# Fitting a nanobody to dynein light chain roadblock

The nanobody in this study covered a surface of dynein light chain roadblock formed by a helix, the neighboring β-strands and several loops. Hydrophobic side chains there lay alongside charged and polar ones. All structures and outcomes below were computed, and no binding was measured.

Target sequence: LIVFLSCCSAEVEETLKRIQSQQGVQGIIIVNSEGIPIKTTLDNSSTVQYAGLIHQLVMKARSTVRDIDPQNDLTFLRVRSKKNEIMIAPDKDYFLIVIQNPSD

Starting nanobody: EVQLVESGGGVVQPGGSLRLSCAASGFSIRRAMLYWYRQAAGIERELIASIILGVLIDYVDSVKGRFTISRDNSENTMYLQMNSLRAEDTGLYYCATLRIRNNELVLVWGQGTLVTVSS

A model of the two together, with the target as the first chain:
Amino acid sequence: LIVFLSCCSAEVEETLKRIQSQQGVQGIIIVNSEGIPIKTTLDNSSTVQYAGLIHQLVMKARSTVRDIDPQNDLTFLRVRSKKNEIMIAPDKDYFLIVIQNPSD
Amino acid sequence: EVQLVESGGGVVQPGGSLRLSCAASGFSIRRAMLYWYRQAAGIERELIASIILGVLIDYVDSVKGRFTISRDNSENTMYLQMNSLRAEDTGLYYCATLRIRNNELVLVWGQGTLVTVSS
């Protein structure tokens, strides 16, 4: 079983359903700053896999950006692969992860 | 501290236009989850438009083709251009953003701006 932090009002649930319903969106995961999934539209095993791997990737990307320029910080990460594109928006308190069909 | 302030509401005739502004502070709008809601008297607030990560834009059917979200990232402000307004568009318009507070997802709301469409 995945351990999720409890949330959300009906309005929050509606907003997430609307995003998931957009053409090309495969899934949405919101994780807190420690990498713990708070909300997901994917099954449990996919959520744990994405959250864990993406958290590690974001930490490495952030450190890379800061090692190159200590006054810089990572604001957005986009990973495009053969089957999907993963958009990752780190914020102070959370990471938003959106998995969508490839685009360009 | 995350805050949103709406402005630009007013009284217009049917067929008219208004542009609403949502000025944000305490976070960058560039990659945020941002929404427009409206509330007519006696009805629950309804989601009408969204822009997610600056790239995923959605509208409910009742406003598609008439309303347009846009942003000015340098002013940290989101806009809603409302054209071909109808009496049923009358209501209090809110912007909102999805945030985490105490490990819970919550919507943070502005105070709202009133739009009245009347002949």

Residues are numbered sequentially along each chain, not by an antibody convention. Each variant was built on and compared with the current lead, initially the starting nanobody.

## 1. Arg99→Tyr

Arg99, in the binder's CDR3, formed a salt bridge with Asp91 in a target loop. The variant scored far below the starting design and could not be placed reliably on the target. Neutral tyrosine cannot replace that charge pairing, which probably helped anchor CDR3.

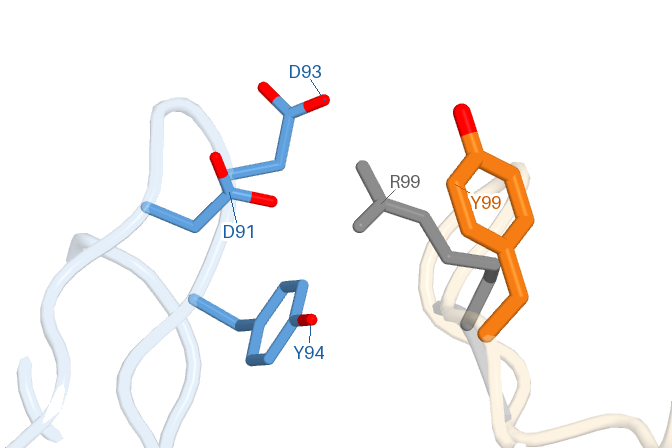
Arg99→Tyr near target Asp91, Asp93 and Tyr94, with the old side chain gray, the new one orange and target residues blue. Throughout, dashed lines are the polar contacts of just the one model drawn; the text goes by what most predictions agree on, which may be fewer bonds.

## 2. Leu107→Phe

Leu107 in CDR3 rested against Glu11, Val12 and Thr15 of the target helix. Phenylalanine was predicted to improve binding and was carried forward. It touched target Glu11 and Val12, though no longer Thr15, and several contacts shifted elsewhere. Its broad ring may have covered this patch more snugly.

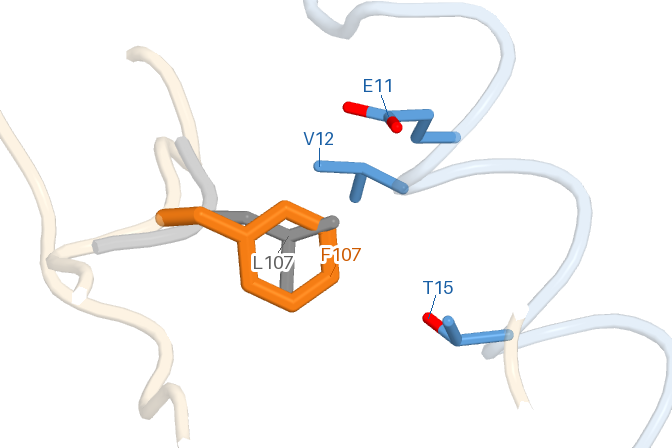
Leu107→Phe beside target Glu11, Val12 and Thr15.

## 3. Leu56→Ser + Ile100→Tyr

Leu56 in CDR2 touched target Val98, while Ile100 in CDR3 lay against target Ile38, Asp93 and Tyr94. The pair was predicted to be severely damaging, and no dependable binding arrangement emerged. Serine may have removed useful hydrophobic packing, or tyrosine may have crowded its site, but the effects could not be separated.

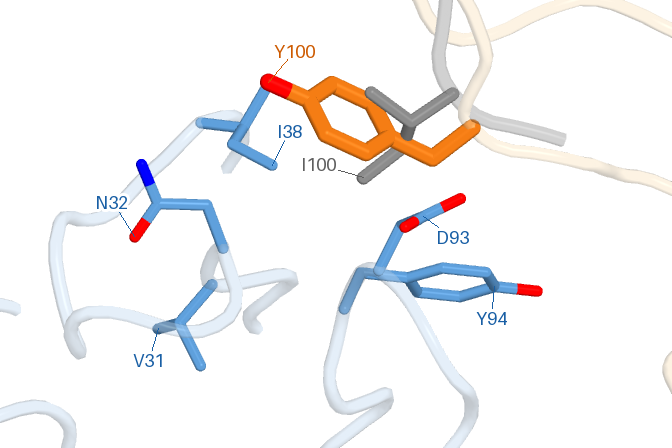
Ile100→Tyr near target Asn32, Ile38, Asp93 and Tyr94.

## 4. Arg31→Tyr + Ile100→Leu

Arg31 in CDR1 leaned on target Phe76, and the binder's Ile100 still met target Ile38, Asp93 and Tyr94. This variant was expected to be a stronger binder and became the current lead. Both positions kept their partners, with Tyr31 adding target Thr75 and Leu100 adding target Asn32. The backbones of binder Leu98 and Leu105 also gained hydrogen bonds to target Tyr94 and Cys7, respectively. Aromatic packing or a better-seated CDR3 could explain the gain, although neither substitution was tested alone.

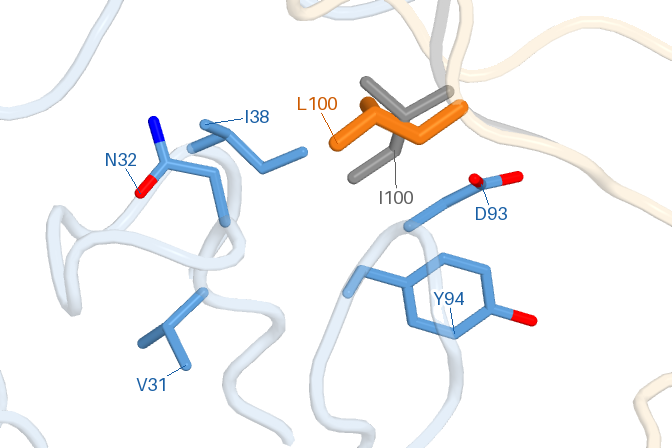
Ile100→Leu near target Asn32, Ile38, Asp93 and Tyr94.

## 5. Leu100→Asn + Glu104→Leu

Within CDR3, Leu100 contacted target Asn32, Ile38, Asp93 and Tyr94, and Glu104 touched target Cys7. The variant scored about level with the current lead and was not kept. Asn100 lost target Asn32 but hydrogen-bonded to the backbone of target Asp93, while Leu104 found no lasting partner. Gains and losses may have canceled.

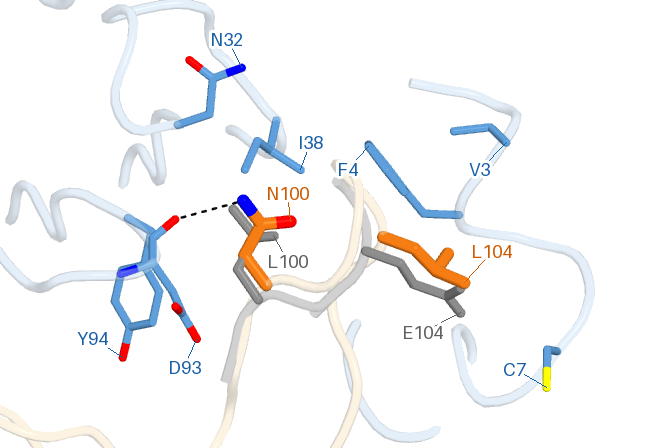
Leu100→Asn + Glu104→Leu with target Cys7, Asn32, Ile38, Asp93 and Tyr94.

## 6. Leu53→Tyr + Asn103→Leu

Leu53 in CDR2 sat on Met87, Leu96 and Val98 of the target strands, and Asn103 in CDR3 hydrogen-bonded to target Asn32. Together, the substitutions were predicted to impair binding. Tyr53 reached further, including to target Phe76 and Ala89, and hydrogen-bonded to the backbone of target Leu96. Leu103 only grazed target Cys7. Losing the asparagine's bond, or putting a polar ring in a hydrophobic patch, may have outweighed the added contacts.

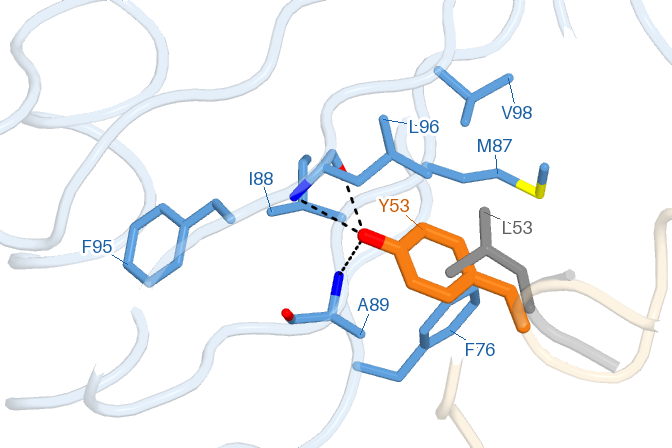
Leu53→Tyr among target Phe76, Met87, Ala89, Leu96 and Val98.

## 7. Tyr35→Pro

Tyr35 in CDR1 packed against target Thr15 and hydrogen-bonded to it. Proline was predicted to stabilize the complex and joined the current lead. It scarcely reached Thr15, but binder Met33 now met target Thr15 and Leu16, and binder Tyr37 hydrogen-bonded to the backbone of target Glu11. Removing the bulky ring perhaps let these neighbors settle onto the helix, despite losses that included the salt bridge from binder Arg45 to target Glu11.

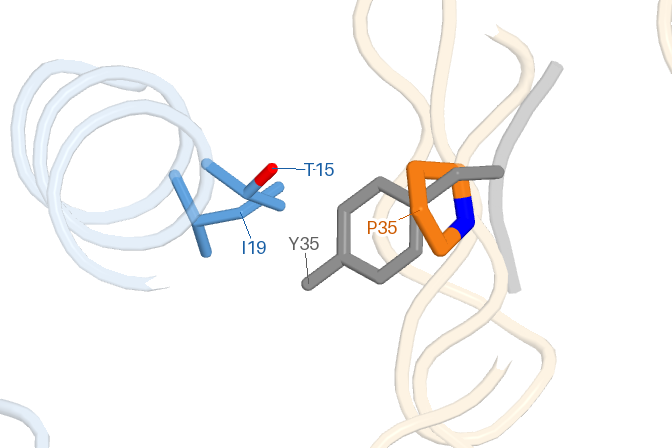
Tyr35→Pro near target Thr15 and Ile19.

## 8. Leu100→Trp + Leu105→Tyr

In CDR3, Leu100 touched target Ile38 and Asp93. Leu105 nestled against target Cys8, Ile30 and Ile38, its backbone pairing with target Cys7 and Ser9. The variant scored far below the current lead. Tyr105 kept those contacts, and both new residues hydrogen-bonded to target Asp93. However, Trp100 lost target Ile38, and binder Leu98 lost its bond to target Tyr94. One or both larger rings may have strained the loop.

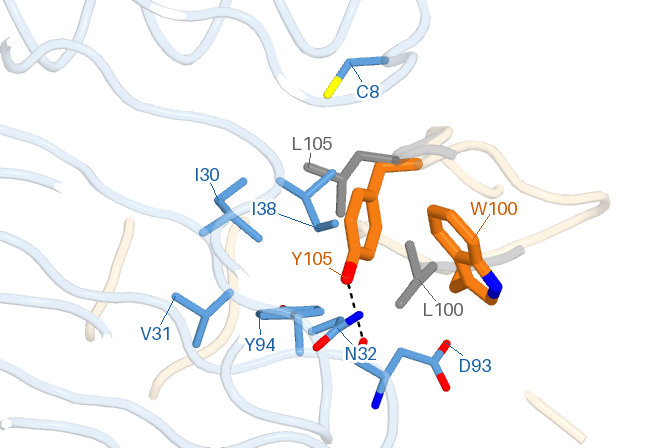
Leu100→Trp + Leu105→Tyr among target Cys8, Ile30, Ile38, Asp93 and Tyr94.

## 9. Tyr31→Phe + Ile57→Thr

Tyr31 in CDR1 lay on target Thr75 and Phe76, while the backbone of Ile57 in CDR2 hydrogen-bonded to target Gln22. The pair was predicted to be tolerated, without gain, and was not adopted. These contacts all persisted, suggesting that neither the tyrosine hydroxyl nor the isoleucine side chain was essential.

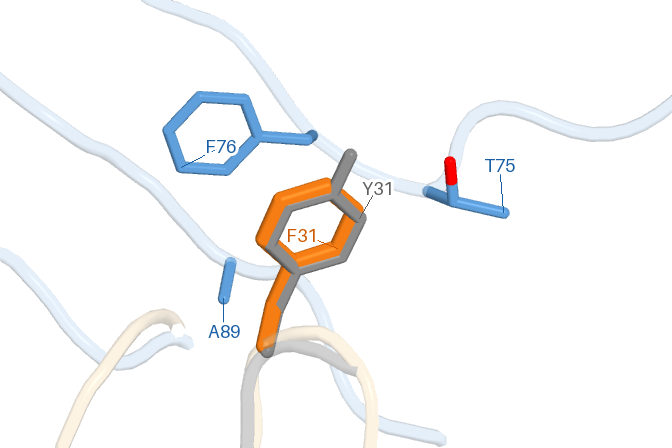
Tyr31→Phe beside target Thr75, Phe76 and Ala89.

## 10. Glu104→Trp

Glu104 in CDR3 touched Cys7 and Cys8 in the target's N-terminal loop. Predicted binding hardly changed, so the current lead stood. Tryptophan also reached target Ser6, and binder Asn103 regained its hydrogen bond to target Asn32. These additions brought no evident benefit, perhaps because the terminal loop was flexible.

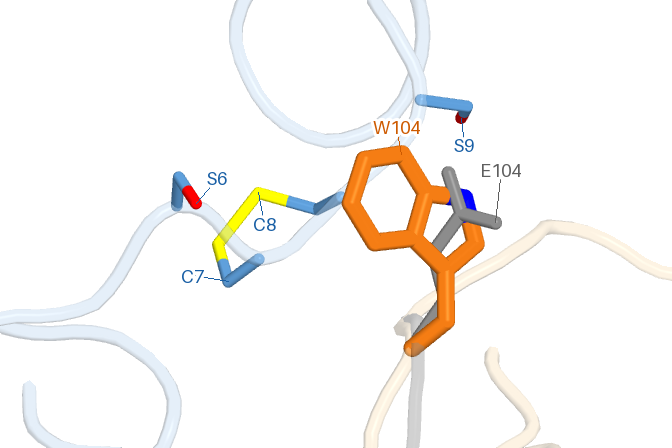
Glu104→Trp along target Ser6, Cys7, Cys8 and Ser9.

## 11. Val55→Ser

Val55 in CDR2 rested on target Met87. Serine scored about the same and was not retained. It only brushed Met87, and binder Leu56 lost contact with target Val98, suggesting that this packing contributed little.

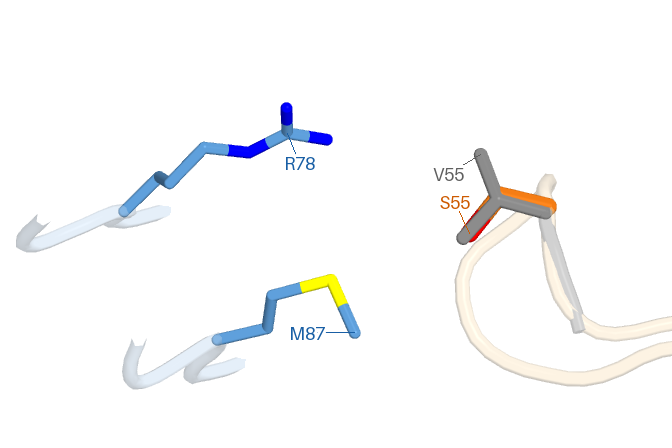
Val55→Ser near target Arg78 and Met87.

## 12. Leu98→Ile

Leu98 in CDR3 packed against target Val12 and Tyr94, with a backbone hydrogen bond to the latter. The variant was expected to be a weaker binder. Isoleucine made the same contacts, so they did not explain the decline; branching nearer the backbone possibly fitted less comfortably.

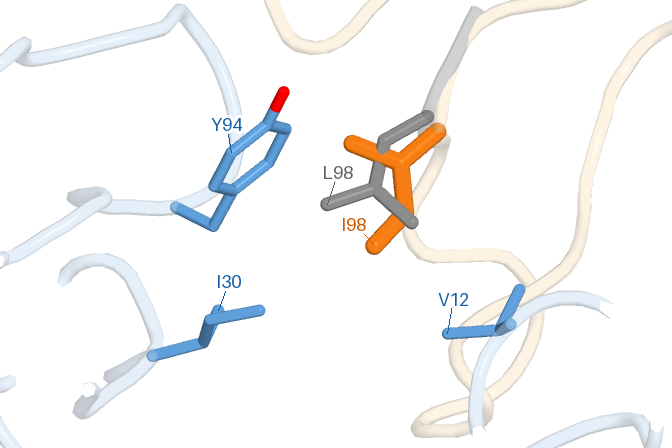
Leu98→Ile beside target Val12, Ile30 and Tyr94.

## 13. Met33→Arg

Met33 in CDR1 lay against Thr15 and Leu16 of the target helix. Arginine was predicted to destabilize the complex greatly. It held no consistent contact, and binder Ile52 lost its packing against target Leu96. This largely nonpolar site probably could not accommodate a charge.

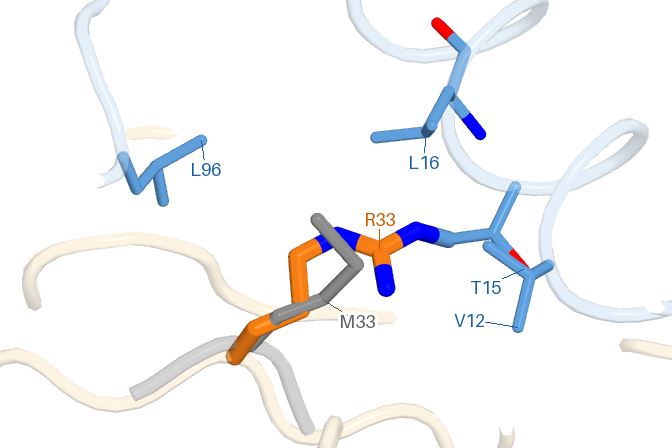
Met33→Arg near target Val12, Thr15, Leu16 and Leu96.

## 14. Asn103→Asp

Asn103 in CDR3 now only skimmed target Leu5, Ser6 and Cys7. Aspartate scored on a par with the current lead, which stayed in place. It remained equally peripheral, which likely made the added charge unimportant.

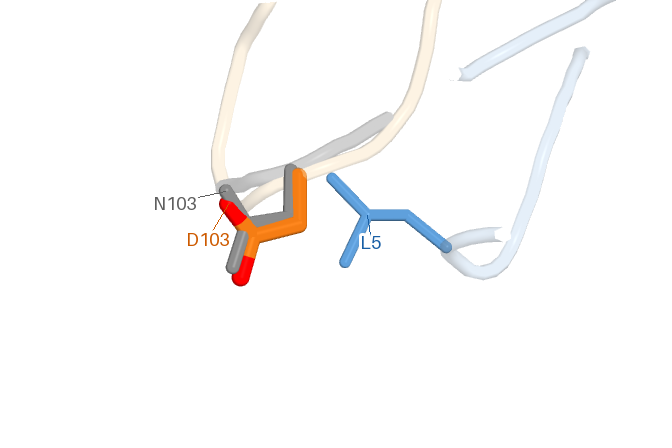
Asn103→Asp near target Leu5.

## 15. Val55→Asp

Val55, the CDR2 residue on target Met87, was replaced again. Aspartate was predicted to be tolerated but offered no advantage and was not kept. It made only glancing contact with target Arg78, and binder Leu56 again lost target Val98. As with serine, the position appeared permissive.

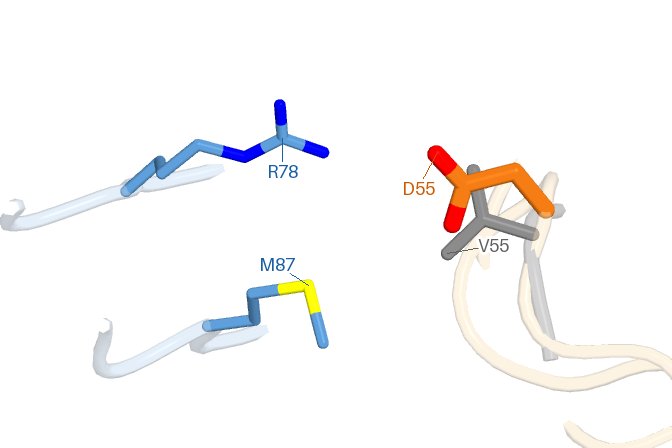
Val55→Asp near target Arg78 and Met87.

## 16. Asn102→Arg

Asn102 in CDR3 had no persistent partner on the target. The variant was expected to bind about as well as the current lead and did not replace it. Arginine found no partner either, presumably remaining in solvent.

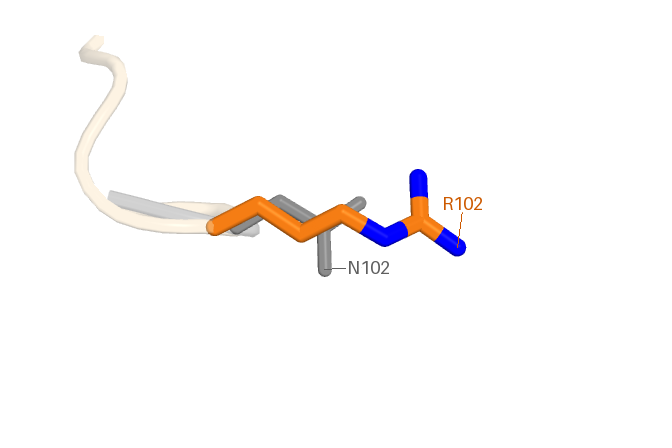
Asn102→Arg, with no target residue close enough to be drawn.

## 17. Ser50→Phe

Ser50 in CDR2 lay just within reach of target Thr15 and Ile19. Phenylalanine left predicted binding essentially unchanged and was not adopted. Its ring packed against target Arg18 and Ile19, but several other contacts disappeared, and binder Lys64 approached the likewise positive target Arg18. These costs may have offset the new packing.

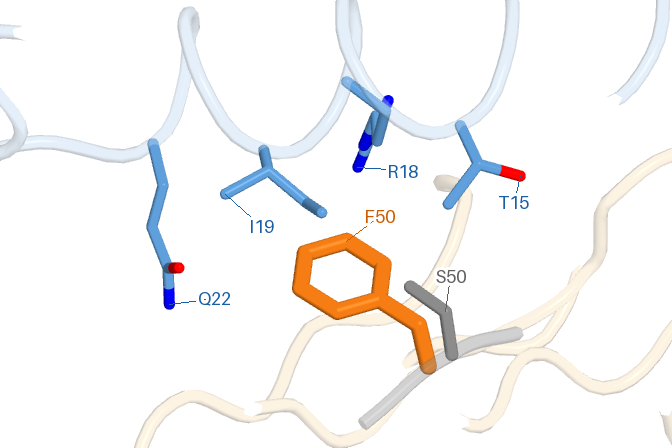
Ser50→Phe beside target Thr15, Arg18, Ile19 and Gln22.

## The resulting design

Variant 7 was the best overall, carrying Arg31→Tyr + Tyr35→Pro + Ile100→Leu + Leu107→Phe. It scored far above the starting nanobody, and its interface was predicted with confidence.

Final sequence: EVQLVESGGGVVQPGGSLRLSCAASGFSIRYAMLPWYRQAAGIERELIASIILGVLIDYVDSVKGRFTISRDNSENTMYLQMNSLRAEDTGLYYCATLRLRNNELVFVWGQGTLVTVSS

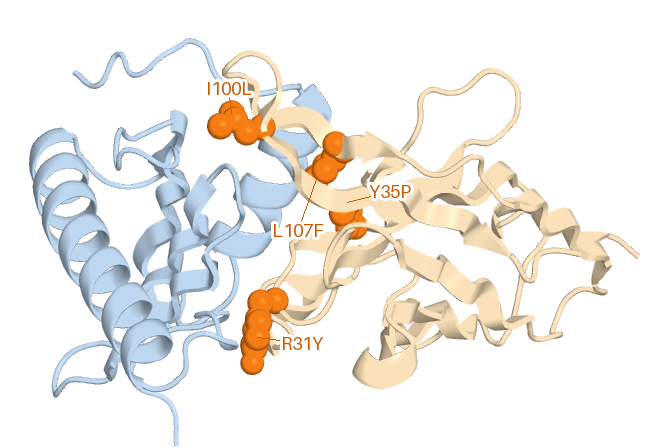
The final complex, with the target pale blue, the binder pale orange and side chains that differ from the start as orange spheres.

## What this target wants from a binder

Along the target helix, the predictions favored close nonpolar packing: methionine over arginine at binder position 33, leucine over isoleucine at 98, phenylalanine over leucine at 107, and compact proline over tyrosine at 35. On the target strands, the best design used leucines at binder positions 53, 56, 100 and 105, while either tyrosine or phenylalanine at 31 suited target Phe76. Binder Arg99 appeared to supply an important positive charge opposite target Asp91 and Asp93.

The predictions argued against removing that charge or introducing one at binder position 33. Large aromatics at 53, 100 and 105 and serine at 56 were also suspect, though each was tested only in a pair. Binder positions 50, 55 and 102–104 accepted the single substitutions tried without benefit. Overall, the predictions favored side chains matched to their sites in shape and charge over those that simply touched more of the target.